Q: This site mixes greasy leucines and valines with tyrosine rings and charged arginines, so a binder has to cover nonpolar surface while accommodating the polar groups around it. The target is a sigma factor-like helix-turn-helix DNA-binding protein from Mycolicibacter, possibly one domain of it.

The target sequence is: MTTDDQARLRFDSASSALHRDLTPNRTTVAAALAQLSAEHRTLLHRAYYYGWSTEQIAVDLEIAEGSVKTQLHYALRTLQQTLRDMGPVP

The starting minibinder, 93 residues long, is: SEESEALQWEIKVLIALFKQLASEYKEIAKKLKKELKKKNKDEEKIEKYIEELMELADLLKVIARILKQWGQEEGVSEEVREEVKEALKEAEQ

How do they meet?

A: Every structure and outcome here is computed, and none rests on a binding measurement. On the binder's first helix, Glu3 and Glu10 form salt bridges with target Arg26, Trp9 lies against target Leu33, His45 and Tyr49, and Gln20 hydrogen-bonds to target His73. On its second helix, Leu59 meets target Gln80, and Trp70 covers target Asn25, Arg26 and Val29. Each step is compared with the parent, the best design so far.

Q: What happens when the binder takes E3M and A16F?

A: The pair underperforms in silico and is dropped. In the parent, binder Glu3 pairs with target Arg26, and binder Ala16 nestles against target Tyr48 and Leu76. The variant cannot be placed reliably, so its contacts are unknown. Methionine removes a charge and phenylalanine may be too bulky, and either could be responsible.

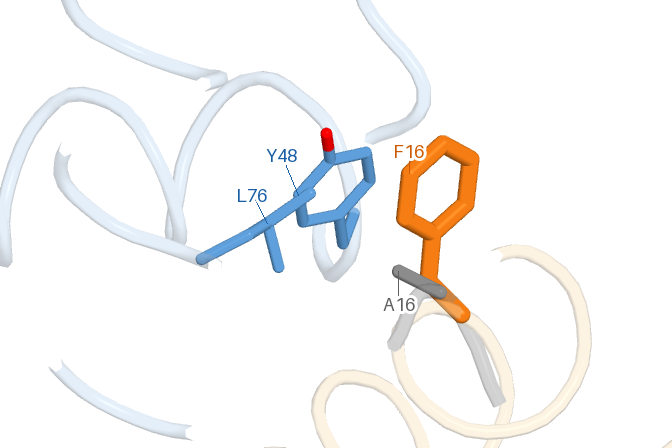
A16F beside target Tyr48 and Leu76, with the old side chain gray, the new one orange and target residues blue. Only one of the repeated predictions is pictured each time, with dashes for its possible hydrogen bonds; a bond that most other predictions lack is treated as absent in the text.

Q: What about R65K?

A: Computed binding is about the same, so the parent stays. Neither arginine nor lysine at this second-helix position keeps a lasting contact with the target, and both carry a positive charge.

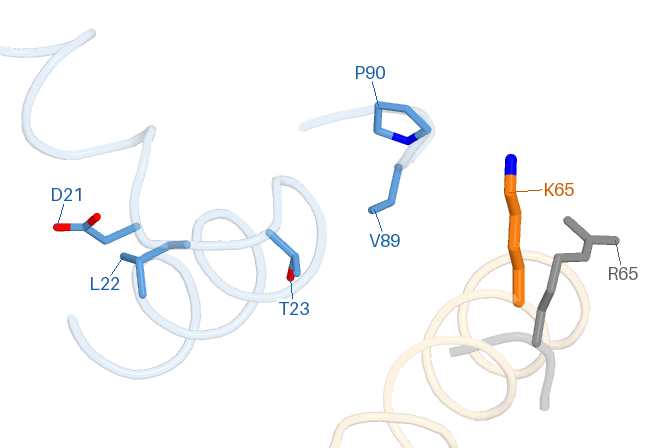
R65K with target Asp21, Leu22, Thr23, Val89 and Pro90.

Q: And the reverse exchange, K12R?

A: The calculation has no real preference, and the parent is kept. Binder Lys12 rests against target Tyr48, whereas arginine only grazes it. The salt bridge from binder Glu10 to target Arg26 also disappears in this model, with no evident net cost.

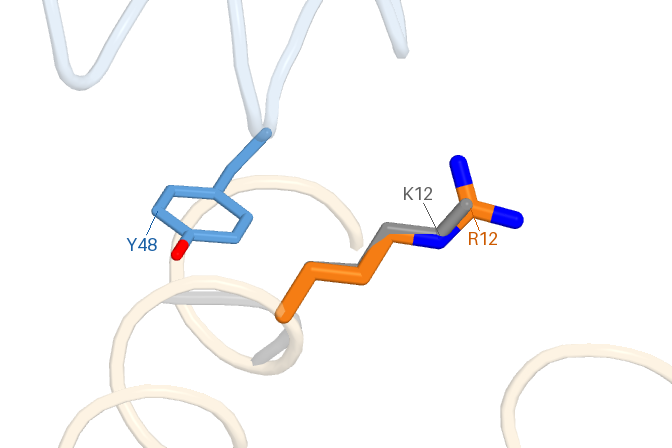
K12R near target Tyr48, with the old binder laid onto the new pose.

Q: What does I66A do?

A: It leaves predicted binding essentially unchanged and is not adopted. Binder Ile66, on the second helix, just brushes target Pro24, and alanine is similarly marginal against target Thr23 and Pro24. Binder Val62 gains a contact with that proline, perhaps offsetting the lost bulk.

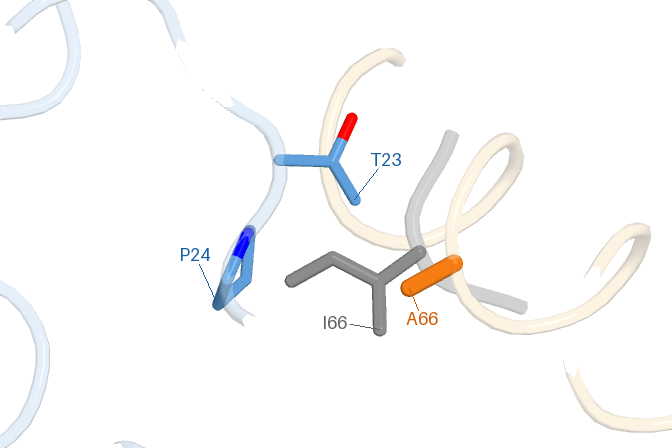
I66A beside target Thr23 and Pro24.

Q: How do V13L and Q20Y fare together?

A: They are expected to hurt, and neither is kept. Binder Val13 lightly touches target Leu33, Leu44, Leu76 and Leu79. Binder Gln20 lies against target His73 and Leu76, with hydrogen bonds to the histidine that include its backbone. No dependable arrangement emerges for the variant. Tyrosine probably cannot reproduce the amide's bonding geometry, though leucine might also crowd its neighbours.

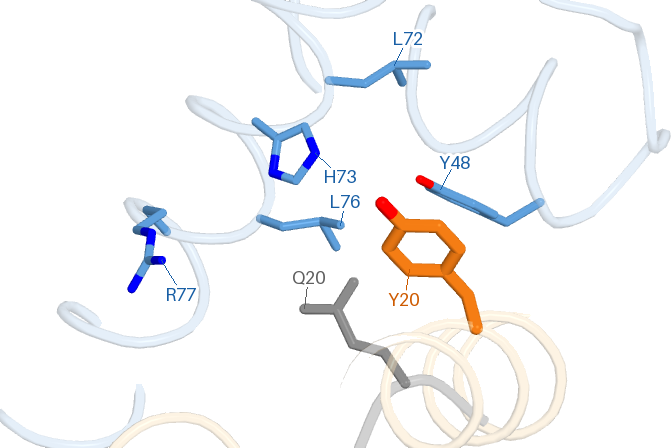
Q20Y among target Tyr48, Leu72, His73, Leu76 and Arg77.

Q: What comes of E10M with V13Q?

A: Computed binding goes down, so the parent stands. The variant's position on the target is uncertain, leaving only chemical inference. Methionine cannot form binder Glu10's salt bridge to target Arg26, and glutamine puts a polar amide where binder Val13 faces target leucines. This step does not separate the two effects.

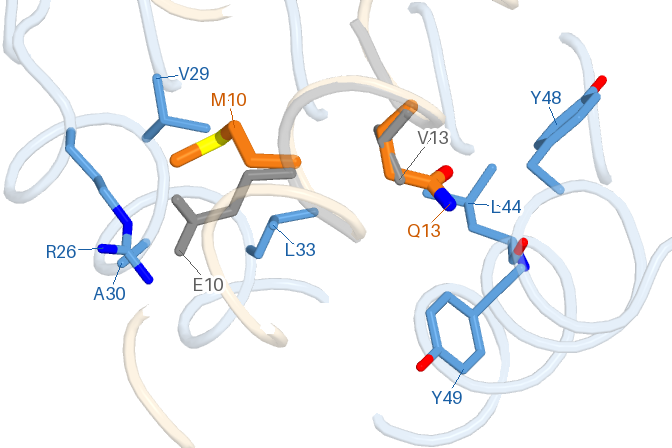
E10M and V13Q near target Arg26, Val29, Leu33, Leu44 and Tyr48, with the variant laid onto the earlier design's pose.

Q: What about K12R combined with L59F?

A: This variant outperforms the parent in silico and replaces it, carrying both substitutions forward. Binder Arg12 lies against target Tyr48, as lysine does. Where binder Leu59 reaches only target Gln80, phenylalanine also reaches Leu83 and Arg84. Since K12R alone is neutral, L59F is the likely source of the gain, plausibly because its broad ring covers the leucine and the nonpolar stems of the other side chains.

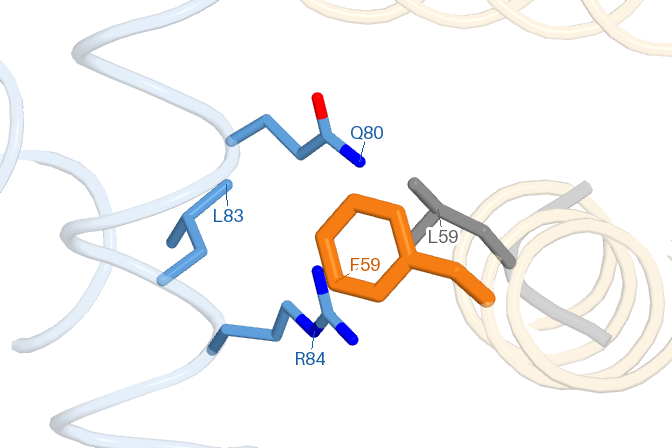
L59F against target Gln80, Leu83 and Arg84.

Q: How does this parent respond to E3W and A16F?

A: The pair is strongly disfavored by the calculation and is discarded. Binder Glu3 now only skims target Arg26, while binder Ala16 still sits against target Tyr48 and Leu76. The variant has no trustworthy placement. Both steps containing A16F lose ground, which suggests limited room there, but both also alter position 3.

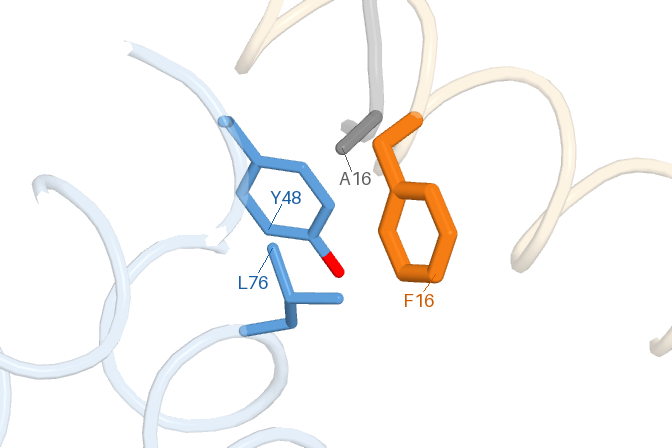
A16F with target Tyr48 and Leu76.

Q: What is the effect of the charge reversal E5R?

A: Predicted binding holds level, and the parent keeps its glutamate. Binder Glu5 both leans on target Tyr49 and hydrogen-bonds to it. Arginine retains the contact without the bond, so that bond seems to contribute little overall.

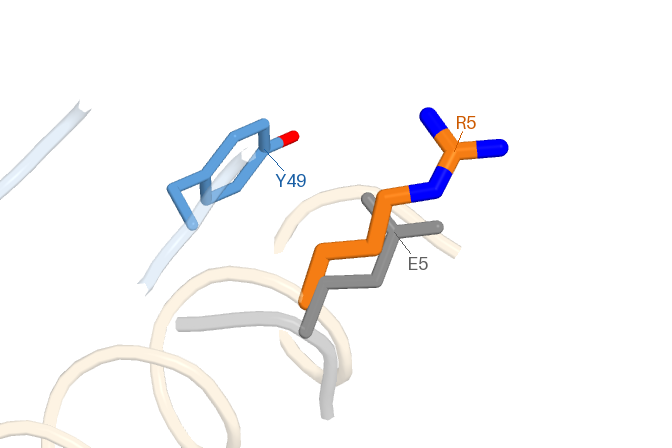
E5R beside target Tyr49.

Q: And L7Q together with L21P?

A: They are predicted to weaken binding greatly and are left behind. In the parent, binder Leu7 lies along target Arg26, and binder Leu21 along target Gln80. The variant's contacts cannot be assigned with confidence. Proline lacks the backbone amide hydrogen that a helix relies on and may distort the first helix, while glutamine gives up a greasy surface. Either could contribute.

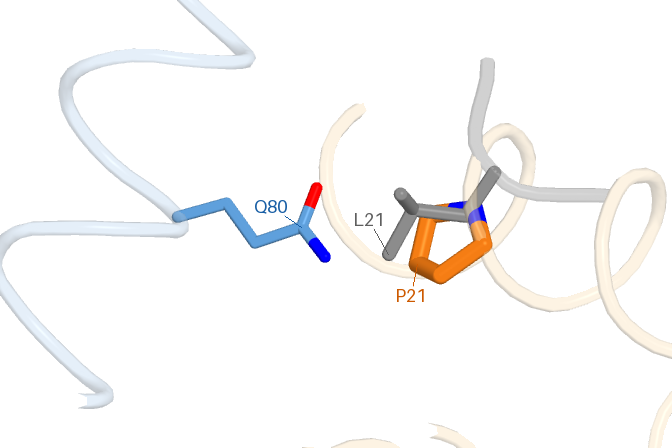
L21P beside target Gln80.

Q: What does E10D do on its own?

A: Computed binding goes down sharply, so glutamate stays. Binder Glu10 forms a salt bridge with target Arg26, and with aspartate no convincing complex emerges. The charge is the same but the side chain is one carbon shorter, so reach may matter, as may aspartate's poorer fit in helices. The bridge alone is an incomplete explanation, because the K12R step loses it without penalty.

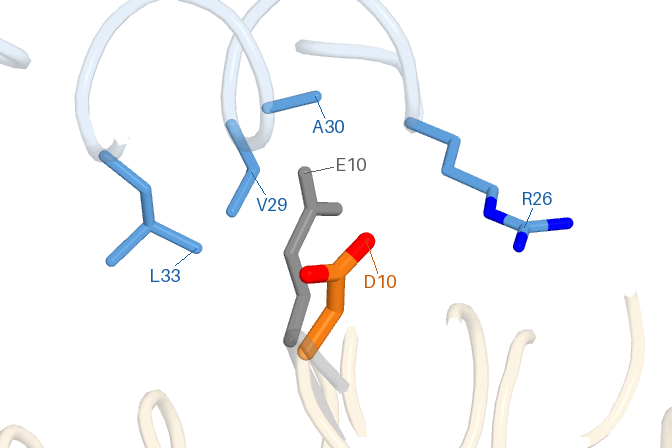
E10D near target Arg26, Val29, Ala30 and Leu33.

Q: How about L14W?

A: It underperforms by a wide margin in silico and is rejected. Binder Leu14 has no persistent contact with the target, and the variant cannot be positioned reliably, so contacts do not explain this. The large indole might disturb the binder's own fold or the seating of its first helix.

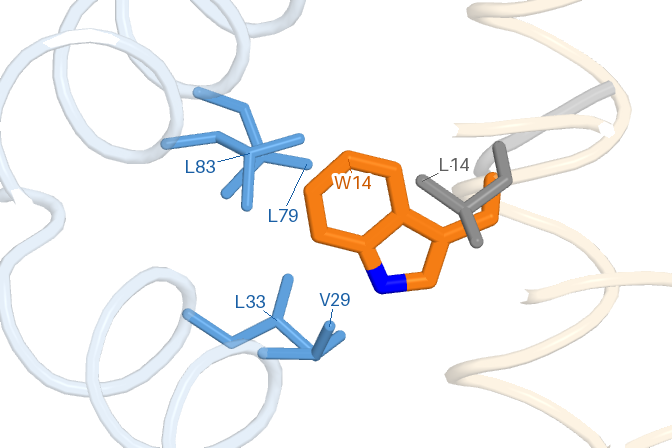
L14W with target Val29, Leu33, Leu79 and Leu83.

Q: What happens with W9F?

A: Computed binding goes up substantially, and this becomes the parent. Binder Trp9 touches target Leu33, His45, Tyr48 and Tyr49 in the outgoing parent. Phenylalanine keeps the histidine and tyrosines but trades Leu33 for Leu44, suggesting that the smaller ring fits this largely aromatic patch better. Binder Glu10 also settles more closely against target Arg26.

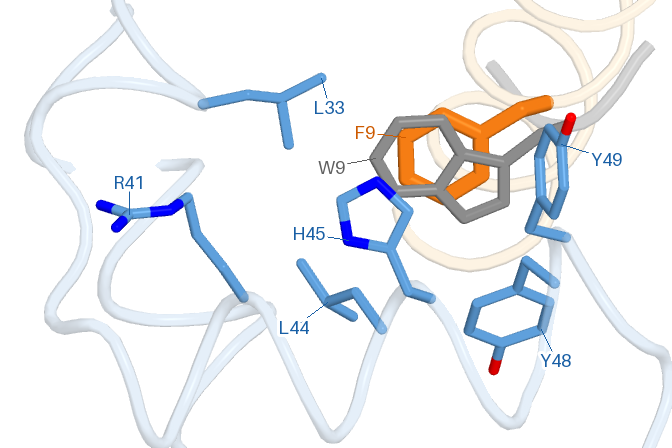
W9F among target Leu33, Leu44, His45, Tyr48 and Tyr49.

Q: What do L21E and F59Y bring?

A: The calculation disfavors them, and the parent is unchanged. Binder Glu21 keeps leucine's contact with target Gln80 and adds a salt bridge to target Arg77, while binder Glu55 gains one to target Arg84. However, binder Tyr59 retains only target Gln80, losing Leu83 and Arg84. The lost nonpolar contact may outweigh the new charge pairs, which must compete with water, but neither substitution is tested alone.

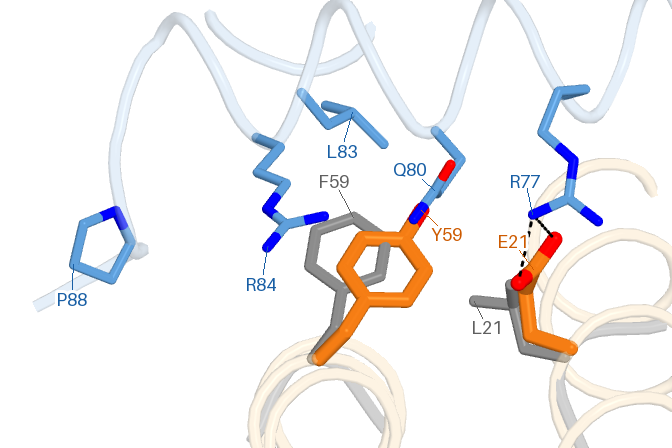
F59Y and L21E with target Arg77, Gln80, Leu83 and Arg84.

Q: And A6N with F9K?

A: These are expected to hurt badly, and both are dropped. Binder Ala6 has a glancing contact with target Arg26 that asparagine does not maintain. Binder Lys9 keeps target Tyr49 and touches and hydrogen-bonds to target Tyr50, but leaves Leu44, His45 and Tyr48.

Other contacts shift too. Binder Glu10 meets target Ala30, binder Arg12 rests on target Tyr49 and bonds to its backbone, and binder Val13 loses target Tyr48. Replacing the ring with a charge is a plausible cause of the decline, although A6N may share in it.

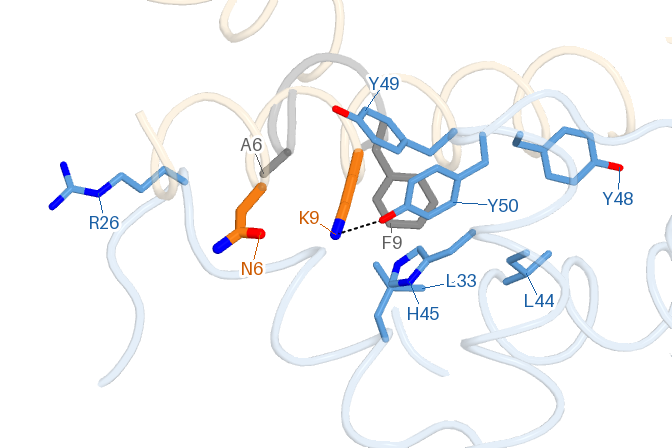
F9K and A6N with target Arg26, Leu44, His45, Tyr48, Tyr49 and Tyr50.

Q: What is the result of L56E and Q69R?

A: Together they are predicted to strengthen binding, and both enter the parent. On the binder's second helix, position 56 exchanges a faint contact with target Gln80 for one with Arg84. Binder Gln69 only brushes target Asn25, whereas arginine lies against target Pro24. Binder Glu10 loses its closer fit to target Arg26 but keeps the salt bridge. Arginine's long stem may suit the proline ring, and glutamate may benefit from the nearby positive charge, but the credit cannot be divided.

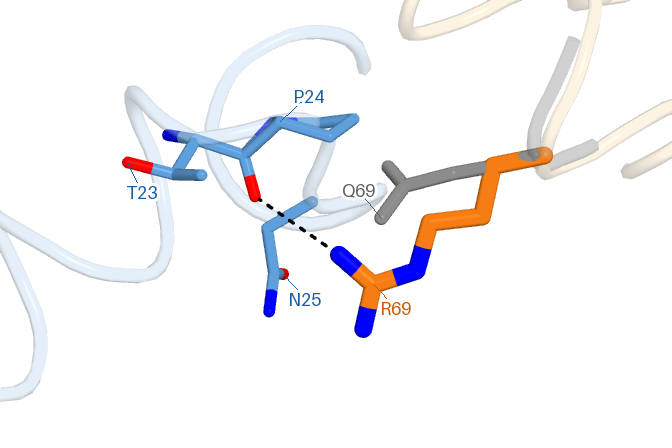
Q69R beside target Thr23, Pro24 and Asn25.

Q: How do Q20D and D58E compare with that parent?

A: They underperform in silico and are not kept. Binder position 58 has no stable target contact with either acid. Binder Asp20 still hydrogen-bonds to target His73 and gains a salt bridge to target Arg77, which binder Leu21 now also touches. Yet it loses glutamine's bond to the histidine's backbone and its snug fit against target His73 and Leu76. Those losses could explain the result, though D58E cannot be excluded.

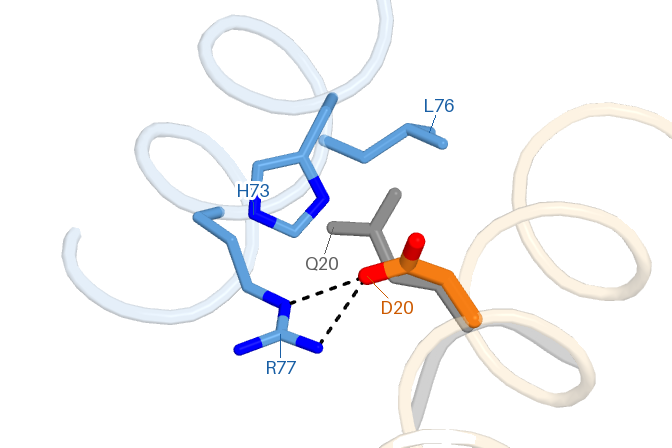
Q20D with target His73, Leu76 and Arg77.

Q: Which design is best overall?

A: The one carrying W9F, K12R, L56E, L59F and Q69R. It far outperforms the starting design in silico, and its interface is predicted with confidence.

Its sequence is: SEESEALQFEIRVLIALFKQLASEYKEIAKKLKKELKKKNKDEEKIEKYIEELMEEADFLKVIARILKRWGQEEGVSEEVREEVKEALKEAEQ

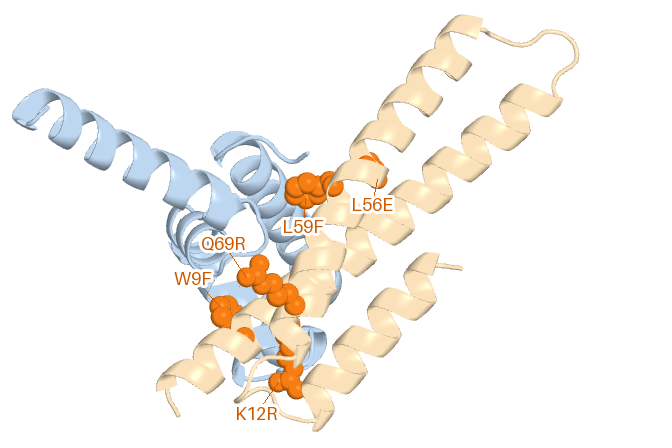
The whole final complex, with the target pale blue, the binder pale orange and the side chains that differ from the start as orange spheres.

Q: What does this target want from a binder?

A: The predictions favor closely fitted nonpolar side chains with a few well-placed polar ones. On the binder's first helix, the clearest preferences are phenylalanine at position 9, against target Leu44, His45, Tyr48 and Tyr49, and glutamate at 10, opposite target Arg26. Compact Val13 and Ala16 on the binder meet target Tyr48, its leucines at 7, 17 and 21 cover target Arg26, Leu76 and Gln80, and its Gln20 bonds to target His73.

On the second helix, they favor phenylalanine at 59, across target Gln80, Leu83 and Arg84, and binder Glu56 and Arg69 as a pair. Binder Trp70 bonds to the backbone of target Pro24 and covers Asn25, Arg26 and Val29, though no step tests it. Binder positions 5, 12, 65 and 66 tolerate the substitutions tried.

The calculation argues against aspartate at binder position 10 and tryptophan at 14. With less certainty, since these come in paired substitutions, it disfavors lysine at 9, bulk at 16, proline at 21, tyrosine at 59 and the replacements tried at 13 and 20. It also cautions against gaining a salt bridge at the expense of close nonpolar contact.